# A minibinder interface on an Hpt domain-containing protein

## The starting design and its pose

The starting design is a 94-residue minibinder that lays a β-sheet across helices of its target, an Hpt domain-containing protein from Tranquillimonas rosea. All structures and binding effects described here are computational predictions, not laboratory measurements.

Target sequence (possibly one domain of the protein): MNRASSQAQFDGQVSAIRDQFLAGLPDRILEMEALCVALRRAPDRGRIDQLGMHLHKIAGIAGSLGYARLGETARRADATVSQAPAEASAAALWHEIEAQVEQCLDDMEDALDALDRSA

Starting binder sequence: SFGLMELKTKLGIPLKVIPIPEDDGDPNDVDEYNFLVRFNLDGKTRIVEITPDDIFIDKKGGPLSEEEEAKIIEIAKEARELAKEALAEVLAAR

The two are predicted to dock like this:
């Protein structure tokens, strides 16, 4: 087995993972948007933690798939949520992450738009 | 919170819908839910929030012409009825 053959197999695996990530984005975007709608009406720690789970999953993979800003923004918001003490004000916590969550949503839509144009 | 529902308009437009219960609302009353709806129209992704009284269009994609807005509202009205029917079946099964 030569290096070129091993590199092609690795690139194929990364491409398959990217396709799966992108295929899940419409659902992830809508789920995160629904949490944001509810949080704008009434900040709630449970819903912030649910957003944190989405942010954690995005942060764990987006950068390695070539979505650098999405990955970094998700990582920062995830860190804010996961490091917050249990008694932290939900309103203050939501206010702290809201812009970062909106940026992640915009970046995910941009990734989908780029996919549609390349199809 | 309820899971995402996949619905389809009469004209075949796929809809992704999440019901959002109103604060302090009766979770068994479909009329006390809002819906967040995602669909593609003319090659562009649209997201709308549907309350019992209003339809709010996400304007992140920039301003809309009156014709574009009317098409989105027509789809949203159908989505509301489909979503209420689907949610009612989920609630009755519980």
């Amino acid at each position: 087995m030569n290096r070129a053959s091993s590199q092609a197999q690795f690139d194929g695996q990364v491409s398959a993972i990217r396709d799966q990530f992108l295929a899940g984005l419409p659902d992830r975007i809508l789920e995160m948007e629904a949490l944001c709608v509810a949080l704008r009406r009434a900040p709630d720690r449970g819903r912030i933690d649910q957003l944190g789970m989405h942010l954690h999953k995005i942060a764990g993979i987006a950068g390695s798939l070539g979505y650098a800003r999405l990955g970094e923004t998700a990582r920062r918001a995830d860190a804010t949520v996961s490091q917050a003490p249990a008694e932290a004000s939900a309103a203050a916590l939501w206010h702290e992450i809201e812009a970062q969550v909106e940026q992640c949503l915009d970046d995910m839509e941009d990734a989908l738009d780029a996919l549609d144009r390349s199809a | 919170s309820f899971g995402l529902m996949e619905l389809k308009t009469k004209l075949g437009i796929p809809l992704k819908v999440i019901p959002i219960p109103e604060d302090d609302g009766d979770p068994n009353d479909v009329d006390e839910y809002n819906f967040l709806v995602r669909f593609n129209l003319d090659g562009k992704t649209r997201i709308v929030e549907i309350t019992p009284d209003d339809i709010f269009i996400d304007k992140k994609g920039g301003p809309l012409s009156e014709e574009e807005e009317a098409k989105i509202i027509e789809i949203a009205k159908e989505a509301r009825e489909l979503a209420k029917e689907a949610l009612a079946e989920v609630l009755a099964a519980r």

Binder residues L4, I18, I20 and L36 cover a largely nonpolar patch around target L30, A34 and V37. Salt bridges surround it: binder K16 pairs with target D27, R38 with target E109, E49 with target R41, and K60 with target E33, E102 and D106. Binder E6 and D58 lie near like charges, target D27 and E33 respectively. Below, residues belong to the binder unless marked as the target's.

## The sheet face and the edge at target R41

The N34S mutant is expected to be a stronger binder than the starting design. On strand 3, N34 only grazes target R41, whereas the shorter serine forms a hydrogen bond with it. This may outweigh the loss of the K60 salt bridges to target E33 and E102. The mutant becomes the working design, the basis for further changes and comparisons.

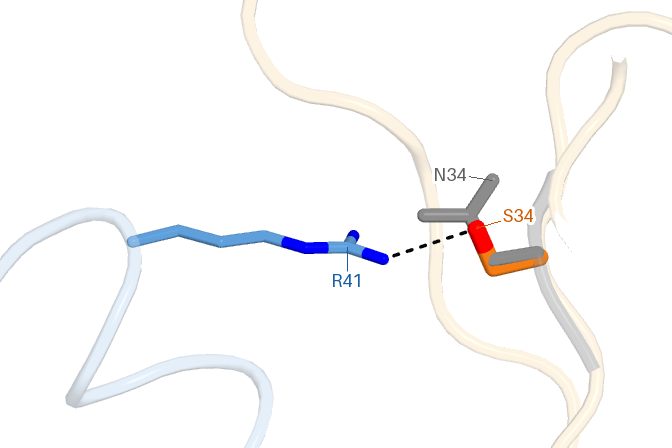
N34S beside target R41, with the old side chain in gray, the new one in orange and the target in blue. Throughout, dashed lines are the polar contacts of just the one model drawn; the text follows the consensus of the predictions, so the two can differ.

E49Q is expected to give a much weaker binder and is not kept. On strand 4, E49 rests against target V37 and pairs with target R41; with glutamine, the binder cannot be placed reliably. The two side chains are similar in size, which points to the missing charge as the cause.

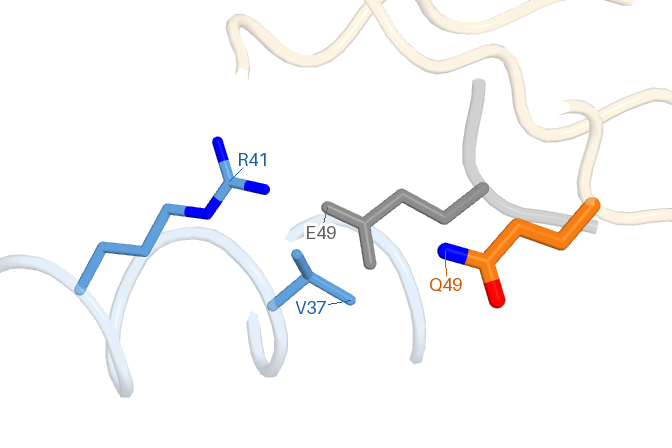
E49Q with target V37 and R41.

With L36I/R38K, the prediction is a far weaker binder, and the working design stands. Both positions are on strand 3, where L36 contacts target L30, E33 and A34, and R38 lies over target P26 and L30 while pairing with target E109. The mutant's pose is uncertain. Altered branching or a shorter basic side chain could spoil the fit, but the two effects are not separated.

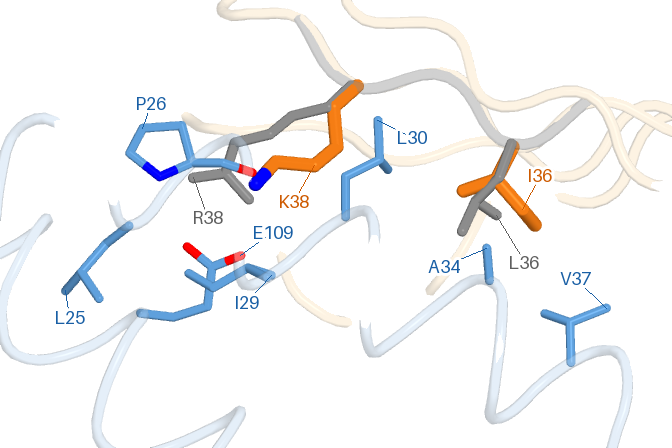
L36I/R38K, overlaid on the working design's pose, near target P26, L30, A34 and E109.

## The loops and the rim of the sheet

G61I is predicted to make a much weaker binder and is set aside. Neither residue at this loop position touches the target consistently, so contacts do not explain the result. Glycine may allow a backbone shape beside K60 that isoleucine resists.

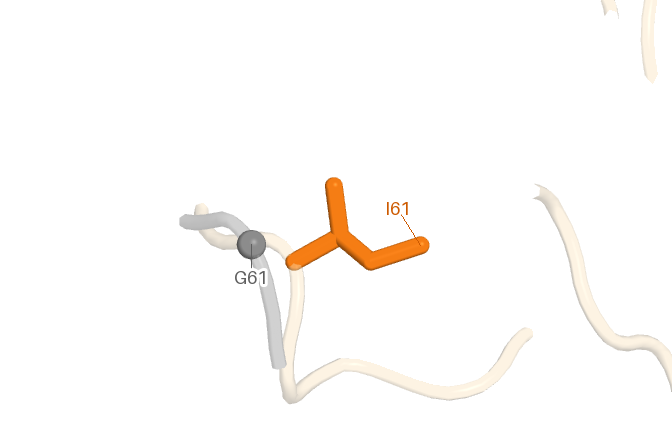
G61I, with no target residue close enough to be drawn.

The L4F/E6M/K16A mutant is expected to be a far weaker binder and is discarded. Before the changes, loop residue L4 touches target D27 and L30, E6 on strand 1 sits near target D27, and K16 on strand 2 contacts target P26 and pairs with target D27. No dependable pose emerges afterward. Any relief of repulsion at position 6 may be outweighed by the lost lysine or the bulkier phenylalanine.

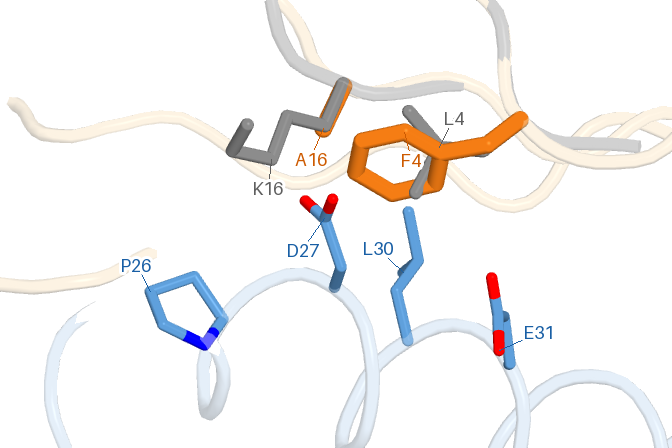
L4F and K16A, overlaid on the working design's pose, with target P26, D27, L30 and E31.

For E22Y/D23W/L36M, a much weaker binder is expected, and none of the changes is retained. In the loop, Y22 leans on target R41 in place of a salt bridge, and W23 settles against target A42, which D23 only brushes. M36 keeps target A34 but loses target L30 and E33, while K16 leaves target P26. The new aromatic contacts at the rim may not compensate for thinner packing at the center.

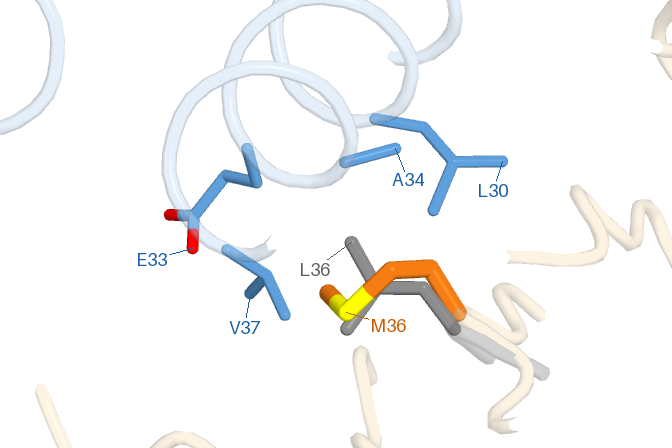
L36M with target L30, E33, A34 and V37.

D23E/E49F/D58S yields a far weaker predicted binder and is dropped. D23 has only marginal contact with target R41 and A42, and D58S removes an acid near target E33, but phenylalanine cannot reproduce the E49 salt bridge to target R41. The pose is unresolved, though the E49Q result makes position 49 a likely contributor.

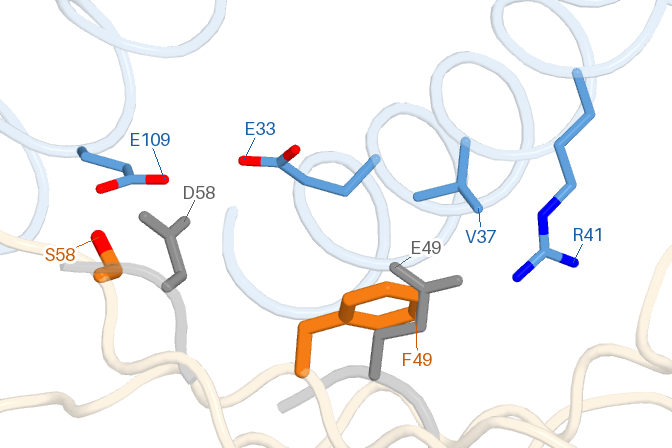
E49F and D58S with target E33, V37, R41 and E109.

## The acidic patch and the neighboring strands

E6V/E22Y/K60L is expected to be a much weaker binder, leaving the working design unchanged. V6 removes the like charge near target D27, Y22 trades its salt bridge for packing on target R41, and L60 touches target E109 instead of pairing with target D106. The binder shifts: R38 switches from target E109 to target D27, and D58 approaches target E109. An acidic surface left without its basic partners plausibly accounts for this.

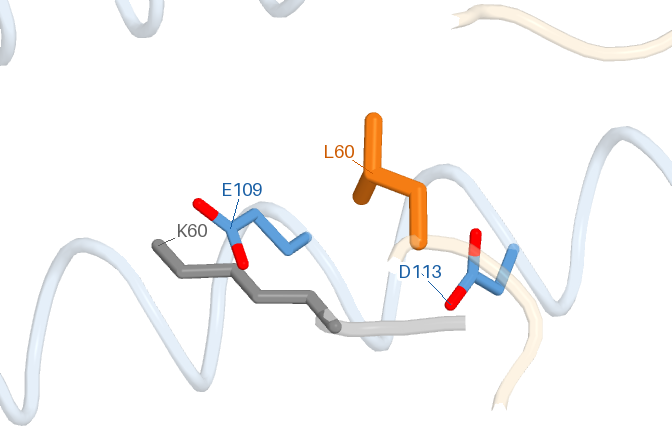
K60L with target E109 and D113, the earlier binder overlaid on the new pose.

T45A/K60R is expected to be a stronger binder. Position 45, on strand 4, only skims target E109 with either side chain. Where K60 pairs with target D106 alone, R60 also reaches target E33 and E102, and I47 now packs against target L30. Arginine's broad guanidinium group suits clustered carboxylates, although its effect is not isolated from that of T45A. Both changes join N34S in the working design.

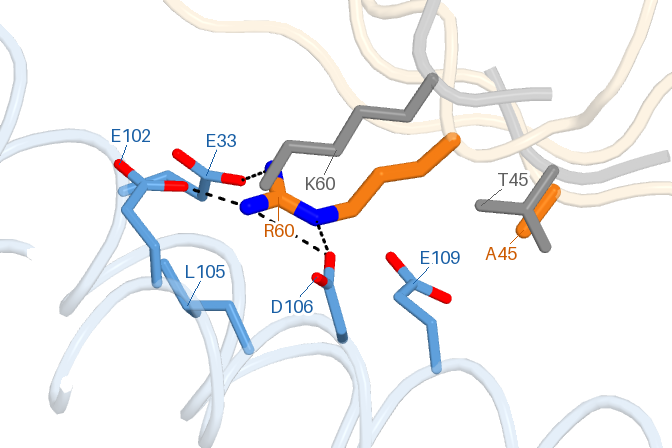
T45A/K60R with target E33, E102, L105, D106 and E109.

The S34Y/R38Y/E49A mutant is modelled as a far weaker binder and is not adopted. It replaces the serine that hydrogen-bonds to target R41 and removes the charges that pair with target E109 and R41. No reliable pose remains, perhaps because polar anchors on both sides of the nonpolar patch disappear together.

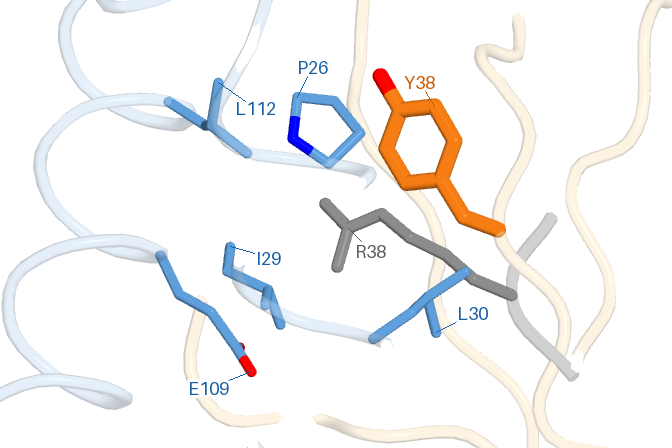
R38Y with target P26, I29, L30, E109 and L112.

Combining K16M/E22R/R38K is expected to produce a much weaker binder, so the working design stays. Methionine cannot form the K16 salt bridge to target D27, R22 puts a positive charge where E22 pairs with target R41, and K38 has less reach toward target E109. Any of these could contribute, and the mutant's placement is too uncertain to tell.

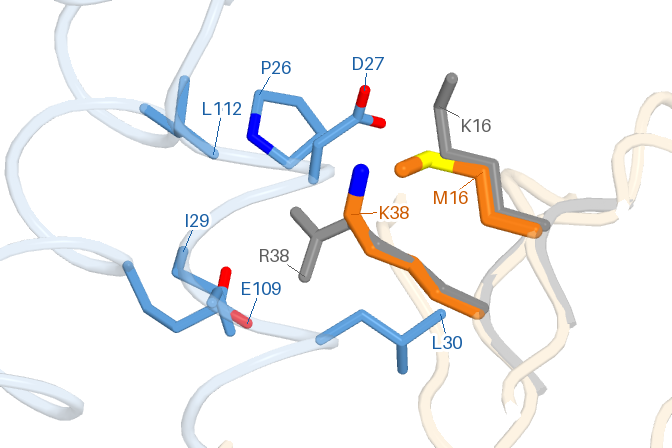
K16M and R38K, overlaid on the working design's pose, near target P26, D27, L30 and E109.

R60Q on its own gives a far weaker predicted binder and is rejected. Glutamine is polar but neutral, so it cannot sustain the salt bridges to target E33, E102 and D106, and the complex loses its defined pose. This suggests that the acidic patch needs a positive partner.

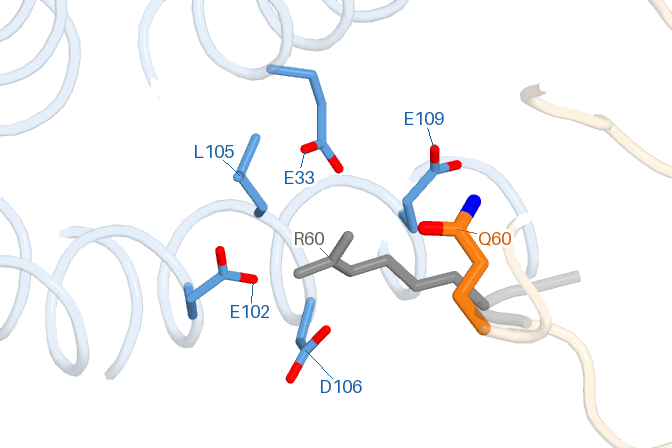
R60Q, overlaid on the working design's pose, with target E33, E102, L105, D106 and E109.

## Strand 4 and the flanking loops

E49Q/G61I is expected to be a weaker binder and is not carried forward. Q49 still touches target V37, but a hydrogen bond replaces the salt bridge to target R41. I61 makes no lasting contact, and I47 leaves target L30. The setback is milder than for either change alone earlier, possibly because the design now containing T45A/K60R holds its pose better.

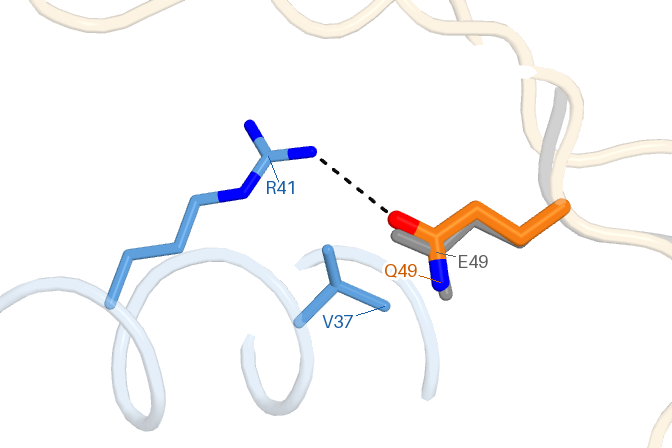
E49Q in the E49Q/G61I mutant, with target V37 and R41.

With K16Q/I47Q/E49P, a much weaker binder is predicted, and the changes are abandoned. They remove the charges that pair with target D27 and R41 and put a polar group where I47 meets target L30. Proline may also distort strand 4, since it lacks a backbone amide hydrogen. The mutant has no trustworthy pose from which to read new contacts.

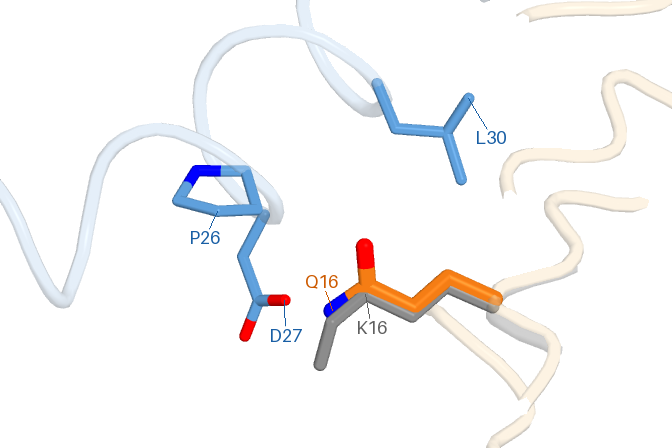
K16Q, overlaid on the working design's pose, with target P26, D27 and L30.

With G3L/E22A/A70K, a stronger binder is predicted, and all three changes enter the working design. Neither the new loop residues L3 and A22 nor K70 on helix 1 contacts the target steadily, and the E22 salt bridge to target R41 is lost. The gains lie elsewhere: F2 packs against target A34 and L35, and K44 pairs with target D113. Replacing glycine may help orient the neighboring F2, but no single change can be credited.

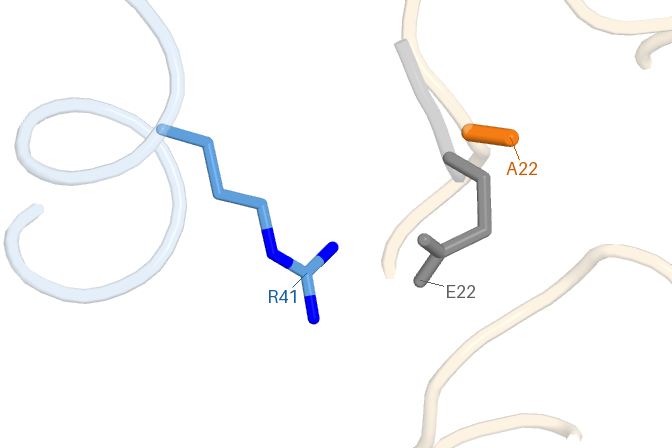
E22A with target R41.

## The surface around target V37 and E33

E49M is expected to make a much weaker binder and is not kept. Methionine preserves the packing on target V37 but loses the salt bridge to target R41. D23 comes to rest on that arginine, while R60 loses a hydrogen bond to the backbone of target E102. As with glutamine, filling the space appears insufficient without the charge.

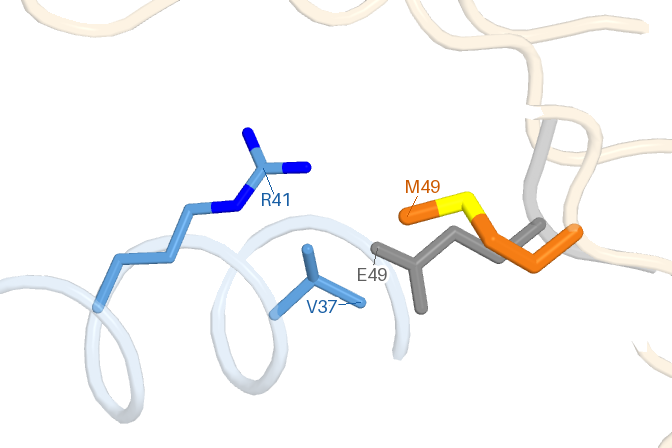
E49M with target V37 and R41.

The I20N mutant is computed to be a weaker binder, and the working design retains isoleucine. On strand 2, I20 covers target A34 and V37, whereas asparagine finds no stable contact. The pose shifts, with F2 leaving target L35 and meeting target L30 and E31, and L3 reaching target L30. A polar amide is probably a poor match for this nonpolar surface.

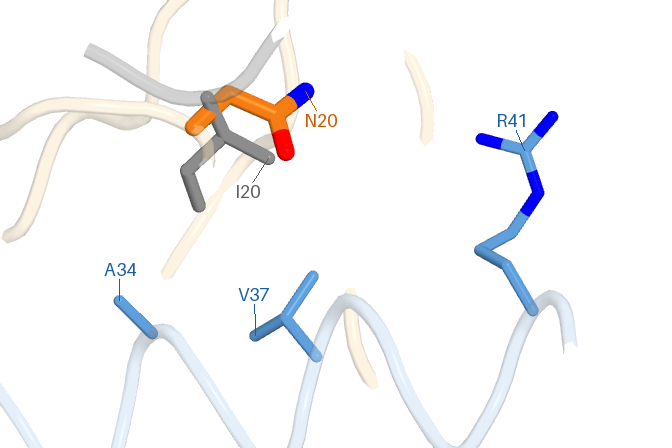
I20N with target A34, V37 and R41.

L36W/R60N is expected to be a far weaker binder and is set aside. L36 fits against target L30, E33 and A34. R60, in addition to its salt bridges and backbone hydrogen bond, lies along target L105, D106 and E109. The mutant cannot be positioned with confidence; tryptophan may crowd the center, and asparagine lacks arginine's charge and length.

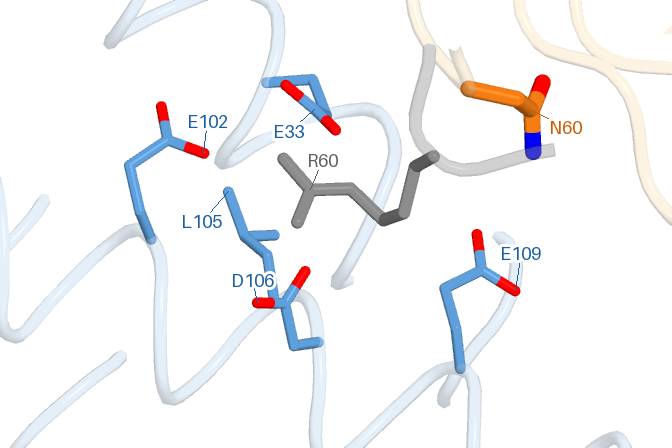
R60N, overlaid on the working design's pose, with target E33, E102, L105, D106 and E109.

## The interface as a whole

The best design carries G3L/E22A/N34S/T45A/K60R/A70K. It is expected to be a much stronger binder than the starting design, and its interface is predicted with confidence.

Final binder sequence: SFLLMELKTKLGIPLKVIPIPADDGDPNDVDEYSFLVRFNLDGKARIVEITPDDIFIDKRGGPLSEEEEKKIIEIAKEARELAKEALAEVLAAR

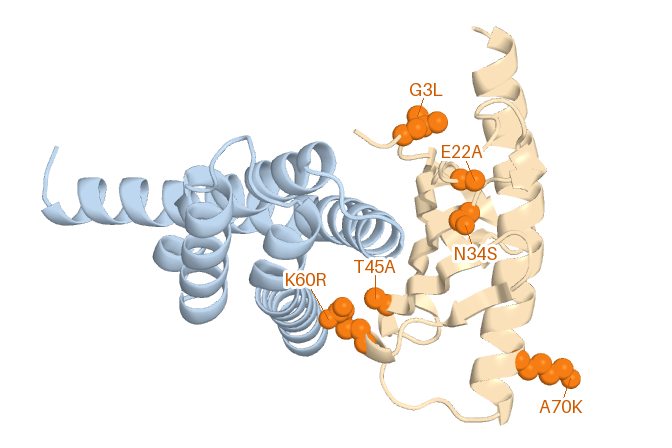
The final complex, with the target in pale blue, the binder in pale orange and side chains that differ from the start as orange spheres.

The predictions favor a nonpolar center ringed by complementary charges. Aliphatic side chains at binder positions 18, 20, 36 and 47 cover target L30, A34 and V37, and F2 extends this cover to target L35. The clearest charge preferences are for an acid at position 49, facing target R41, and a long basic residue at position 60, facing target E33, E102 and D106. Serine at position 34 adds a hydrogen bond to target R41, whereas the acid at position 22 appears dispensable. K16 and R38 complement target D27 and E109 and seem worth keeping, although they are only changed alongside other residues.

The predictions disfavor neutral residues at positions 49 and 60, a polar residue at position 20, and isoleucine in place of G61. Every mutant that replaces L36 also fares poorly, though never with that change alone. Overall, they favor preserving the central packing and its flanking charge pairs over exchanging those charges for hydrophobic bulk.